The target is primosomal replication protein N from Chitinilyticum.

Target sequence: MRNRILLEGILDTVLTLRQTPAGIPIVEGELLHESEQHEAGLTRKVKCVVKIVVIGKPAEQFCRIPVHSTVRCKGFLAALNHRQPDRLVMHIDEYEFSESRKDHVPT

Starting minibinder sequence: MSRLEREFIDMIKAFKKKRDAGDDTLEELKEERAELNAIMAELKKKGEASNAAIYLYVEYLFDIEELIEDMQ

All structures and effects on binding described here are computed, and none has been tested by experiment.

The first step makes two replacements in the binder's third helix, Y to M at position 57 and F to V at position 62. Y57 lies against the target's T20, A22 and I24, hydrogen bonding to T20 and the A22 backbone, while F62 touches target I26. With both in place, the binder is predicted to fall far short of the starting design. The model cannot place it reliably on the target, perhaps because two rings and the tyrosine's hydroxyl are gone. The starting sequence remains the working design.

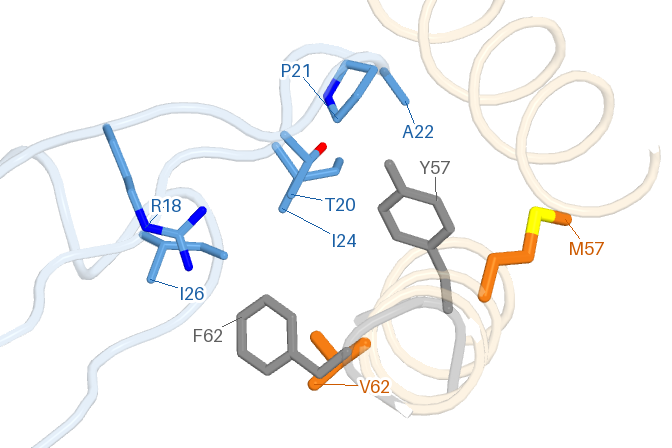
Y to M at position 57 and F to V at position 62, overlaid on the earlier pose, with old side chains gray, new ones orange and target residues, including T20, A22 and I26, blue. Only one of the repeated predictions is pictured each time, with dashes for its possible hydrogen bonds; a bond that most other predictions lack is treated as absent in the text.

The next step changes I to A at position 54 and Y to R at position 55. These third-helix residues rest on target I24 and I55, respectively. By the model's reckoning, the variant is a weaker binder than the working design. R55 still meets target I55, but A54 only grazes target I24 and I55, so lost hydrophobic packing is a plausible cause.

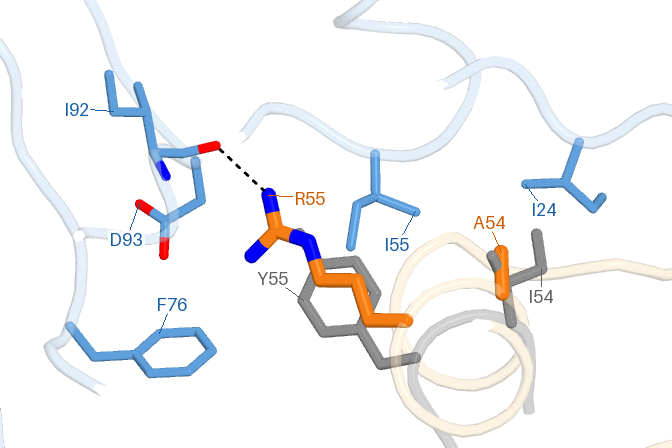
I to A at position 54 and Y to R at position 55, near target I24, I55 and F76.

Next come K to F at position 44, in the second helix, and L to Y at position 61, in the third. K44 touches target G23 and hydrogen bonds to its backbone, and L61 touches target T20. Carrying both, the modeled complex appears more stable, and this variant becomes the working design. F44 spreads across target G23, I24 and P25, while Y61 contacts target T20, P21 and I26 and hydrogen bonds to R18. Either ring may help by covering more of this largely nonpolar stretch.

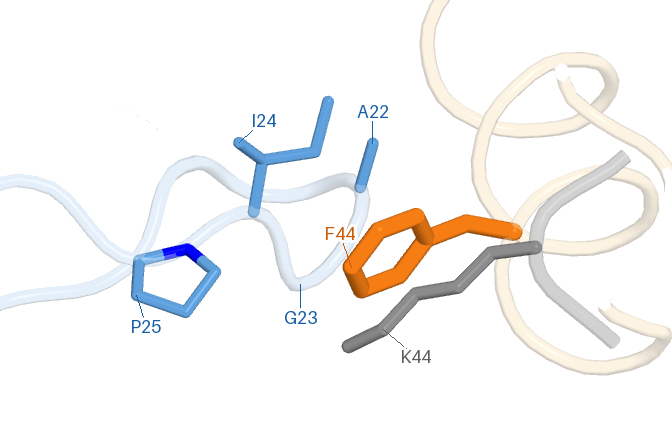
K to F at position 44, beside target G23, I24 and P25.

This step pairs A to G at position 41, in the second helix, with E to Y at position 59, in the third. A41 sits against target A22, and E59 against target H82. With these in place, the binder is predicted to underperform the working design by a wide margin. Both new residues make only glancing contact. Binder Y61 also loses target R18 and I26, and binder L67 loses target R83, suggesting a disturbance that spreads beyond the edited sites.

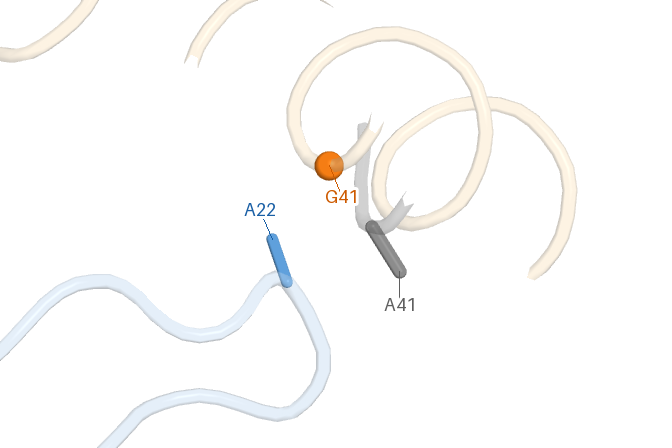
A to G at position 41, beside target A22.

The following replacements are N to Q at position 51 and Y to R at position 55, both in the third helix. Neither old residue holds a steady target contact in the working design. The model rates the variant about as good a binder, and it is not adopted. Q51 finds no lasting partner and R55 merely brushes target F76, consistent with little change at the interface.

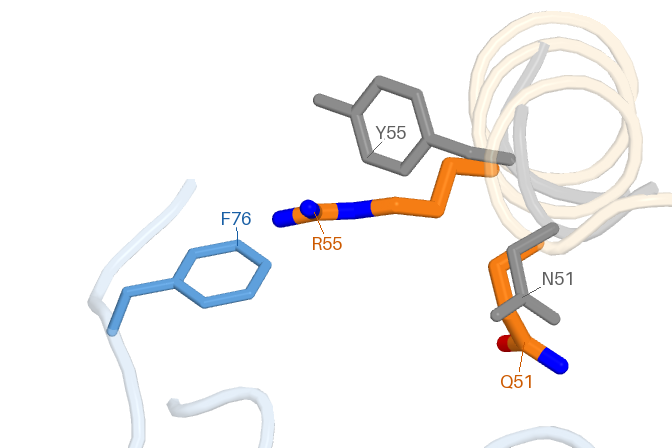
N to Q at position 51 and Y to R at position 55, with target F76.

A single replacement follows, I to M at position 54, where the isoleucine rests on target I24. Carrying it, the modeled complex appears less stable than with the working design. M54 touches the same residue, so the contacts do not explain the drop. The branched shape of isoleucine may fit better than either flexible methionine or small alanine.

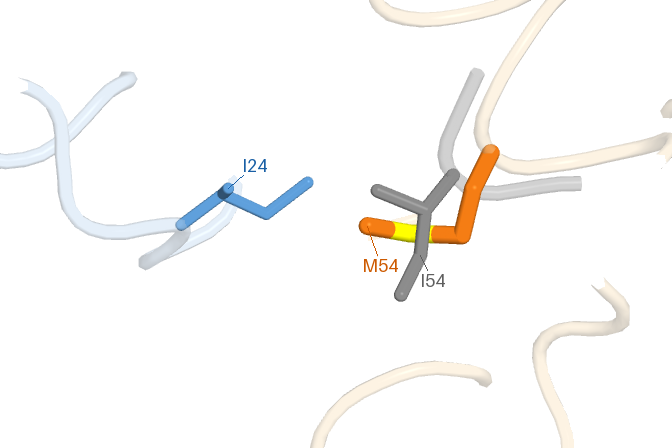
I to M at position 54, beside target I24.

The next step changes F to E at position 62 and D to L at position 63. F62 lies on target I26, while D63 touches the target loop at N81 and H82 and hydrogen bonds to H82. With the pair in place, the binder is predicted to outbind the working design, and both replacements are carried forward. E62 forms a salt bridge with target R18, and L63 leans on H82. Binder E66 and Y57 gain hydrogen bonds to the backbones of target H82 and A22, respectively, although Y61 gives up target R18 and I26, and L67 leaves target R83. The new charge pair is a likely contributor, but this step cannot separate the two edits.

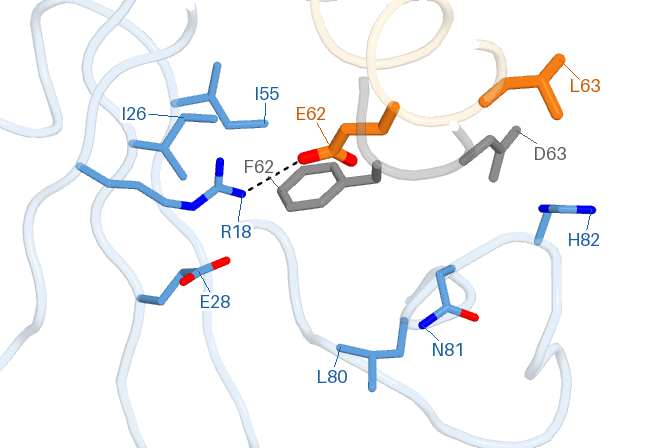
F to E at position 62 and D to L at position 63, near target R18, I26, N81 and H82.

In the second helix, N to V at position 37 is combined with A to G at position 41. N37 touches target P21, and A41 touches target A22. By the model's reckoning, this is a far weaker binder than the working design. V37 keeps its contact, but G41 scarcely reaches A22, and binder Y57 loses its hydrogen bond to target T20 as Y61 comes off the same residue. The binder may be sitting differently around this turn of the target.

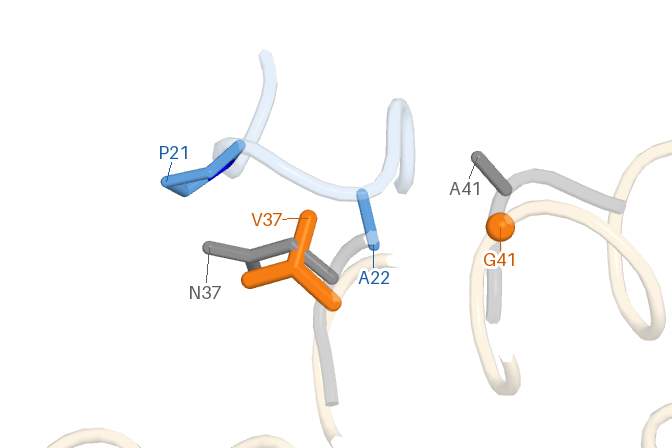
N to V at position 37 and A to G at position 41, beside target P21 and A22.

Replacing E with D at position 62 shortens the side chain that forms the salt bridge with target R18. The resulting complex is computed to be less stable than that of the working design. D62 only skims target R18 and H82. Since the charge is unchanged, the bridge seems to depend on the extra reach of glutamate.

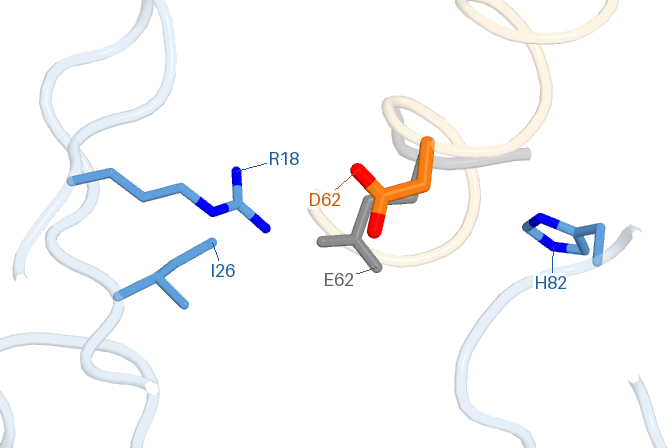
E to D at position 62, near target R18, I26 and H82.

Next are Y to M at position 55 and E to D at position 66, both in the third helix. Y55 now touches target I55, while E66 lies along target N81, H82 and R83, hydrogen bonding with the latter two. With these replacements, the binder is expected to perform far worse than the working design. M55 keeps its partner, D66 holds only H82, and binder V58 loses target I24. A looser hold on the loop may contribute, though neither edit can be blamed alone.

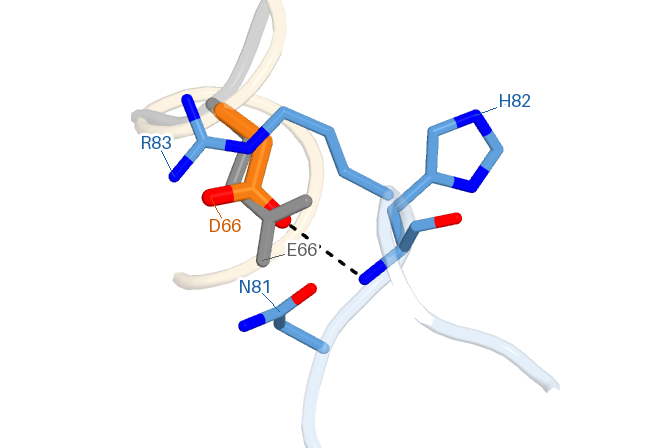
E to D at position 66, beside target N81, H82 and R83.

Another step combines N to L at position 37 with E to Y at position 66, altering the contacts with target P21 and the target loop from N81 to R83. The model judges the variant a much weaker binder than the working design. No dependable bound arrangement emerges, so there are no new contacts to interpret. A bulky ring may be a poor substitute for a carboxylate that accepts backbone hydrogen bonds, but the leucine could also be responsible.

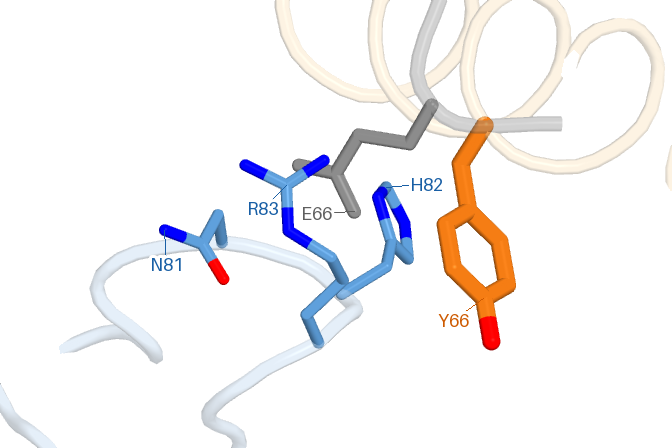
E to Y at position 66, with target N81, H82 and R83.

The next replacements are V to I at position 58 and E to A at position 62. In the middle of the third helix, V58 touches target I24 and I55, and E62 pairs with target R18. Carrying both changes, the modeled complex appears far less stable. I58 retains only target I55, A62 just grazes target H82, and binder Y61 loses target T20. Removing the salt bridge probably hurts, as it seemed to with aspartate, and extra bulk at position 58 may add to the cost.

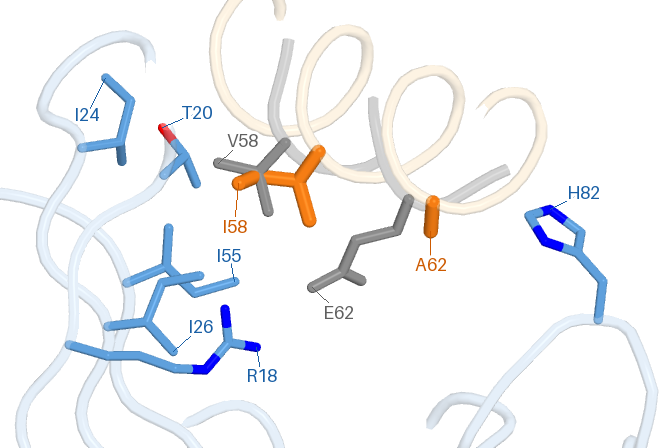
V to I at position 58 and E to A at position 62, near target R18, I24, I55 and H82.

This step changes Y to H at position 55, which rests on target I55, and E to R at position 66, which hydrogen bonds with target H82 and R83. With both in place, the binder is predicted to trail far behind the working design. H55 preserves its contact, but R66 merely touches H82, and binder E69 loses its salt bridge with R83. A positive charge is plausibly unwelcome so near the target's arginine.

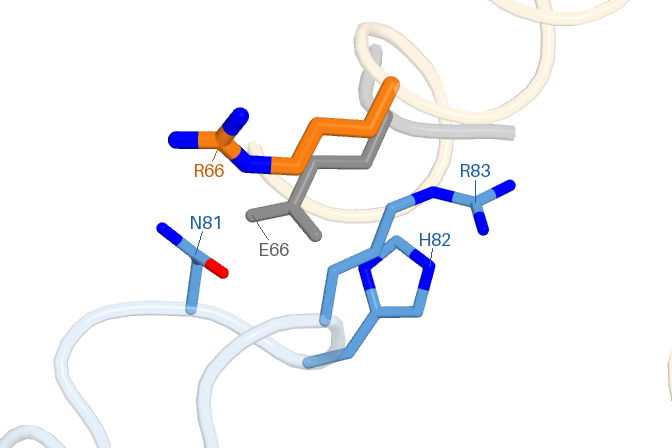
E to R at position 66, beside target N81, H82 and R83.

Now A to G at position 41 is tried alone, removing the methyl group that meets target A22. By the model's reckoning, the variant binds about as well as the working design, which keeps its alanine. G41 has little contact with A22, apparently at little cost. The earlier large losses involving this glycine may therefore owe more to the accompanying edits at positions 59 and 37, or to the combinations.

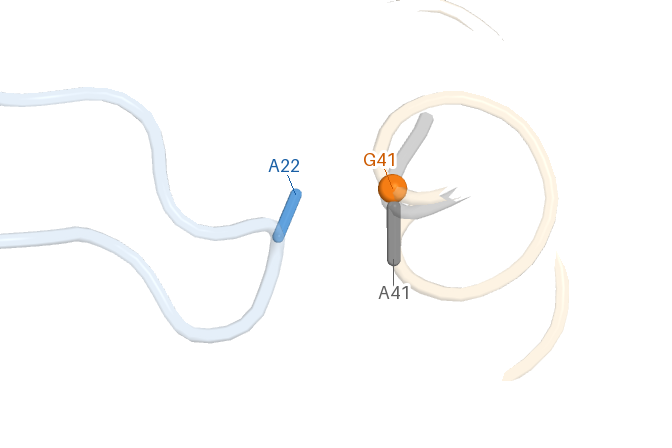
A to G at position 41, next to target A22.

The following step joins F to L at position 44 with E to D at position 66. F44 covers target G23, I24, P25 and K57, and E66 lines the target loop from N81 to R83. The modeled complex appears about as stable as before, and the working design is unchanged. L44 settles on target A22 and I24, while D66 hydrogen bonds to target H82 and forms a salt bridge with R83. Binder Y55, L67 and D70 gain contacts as M40 and A41 lose some. Aspartate thus seems tolerable at position 66 in some settings, perhaps when other contacts compensate.

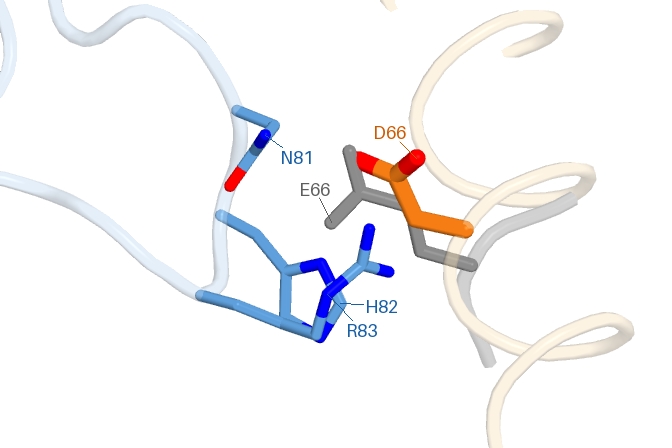
E to D at position 66, with target N81, H82 and R83.

Two second-helix replacements come next, M to I at position 40 and F to P at position 44. M40 lies on target A22 and I24, beside the patch covered by F44. With these in place, the binder is predicted to underperform the working design severely, and its position on the target is uncertain. Proline lacks the backbone hydrogen a helix needs and isoleucine branches close to the backbone, so either could distort this contact surface.

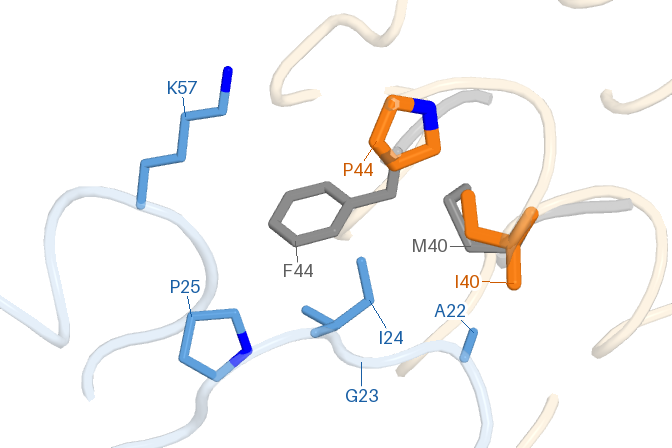
M to I at position 40 and F to P at position 44, overlaid on the earlier pose near target A22, G23, I24, P25 and K57.

Then N to Q at position 51 is tried by itself, at a site where asparagine has no steady partner. The model finds the variant a stronger binder, and it becomes the working design. Q51 hydrogen bonds to the backbone of target I55, probably thanks to its extra methylene group. Target K57 also gains a hydrogen bond from the backbone of binder A49 and contact with binder I54, though V58 leaves target I24. The same replacement brought no gain earlier, possibly because of the accompanying R55 or the different residues then at positions 62 and 63.

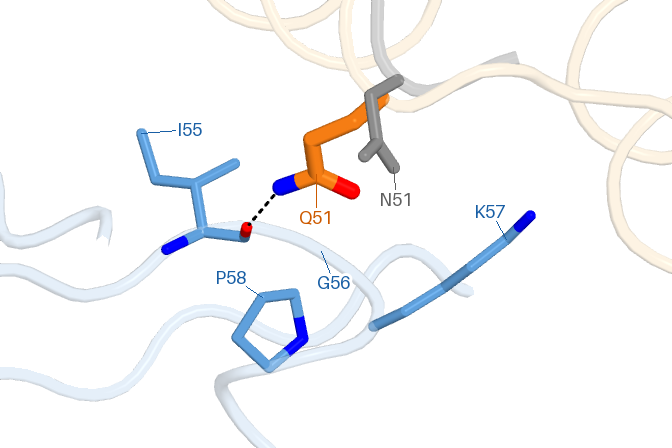
N to Q at position 51, near target I55, G56, K57 and P58.

The next step makes M to R at position 40 and E to N at position 66. M40 rests on target A22 and I24, and E66 hydrogen bonds with target H82 and R83. Carrying these, the complex is computed to be far less stable than that of the working design, and no trustworthy binding geometry is found. Putting a charge on a nonpolar patch and removing one beside an arginine could each contribute.

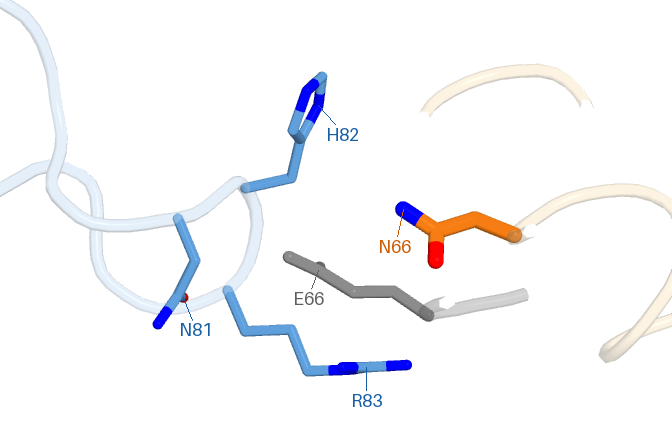
E to N at position 66, with target N81, H82 and R83.

The best design overall carries K to F at position 44, N to Q at position 51, L to Y at position 61, F to E at position 62 and D to L at position 63. It is predicted to bind far better than the starting design, with a confidently modeled interface.

Final sequence: MSRLEREFIDMIKAFKKKRDAGDDTLEELKEERAELNAIMAELFKKGEASQAAIYLYVEYYELIEELIEDMQ

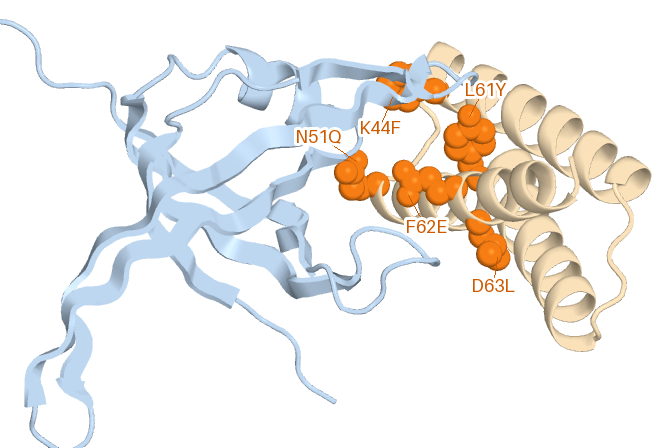
The whole final complex, with the target pale blue, the binder pale orange and the side chains that differ from the start as orange spheres.

Against this target, the predictions favor nonpolar and aromatic cover for the stretch from T20 to P25 and for nearby I55. The binder supplies it through M40, F44, I54, Y55, Y57, V58 and Y61, with Y57 adding hydrogen bonds and N37 resting on target P21. Isoleucine is preferred to methionine at position 54, whereas the methyl group at position 41 appears dispensable.

Around that patch, the predictions favor polar side chains with enough reach: glutamine at position 51 for the backbone of target I55, and glutamate at position 62 for target R18. The target loop at H82 and R83 is best met by acidic residues at binder positions 66, 69 and 70, with L63 against the histidine.

The predictions argue against shortening E62. With less certainty, since these edits came in pairs, they also disfavor removing Y57, shrinking I54, placing valine or leucine at position 37, putting proline at position 44 or arginine at position 40, and giving up the negative charge at position 66.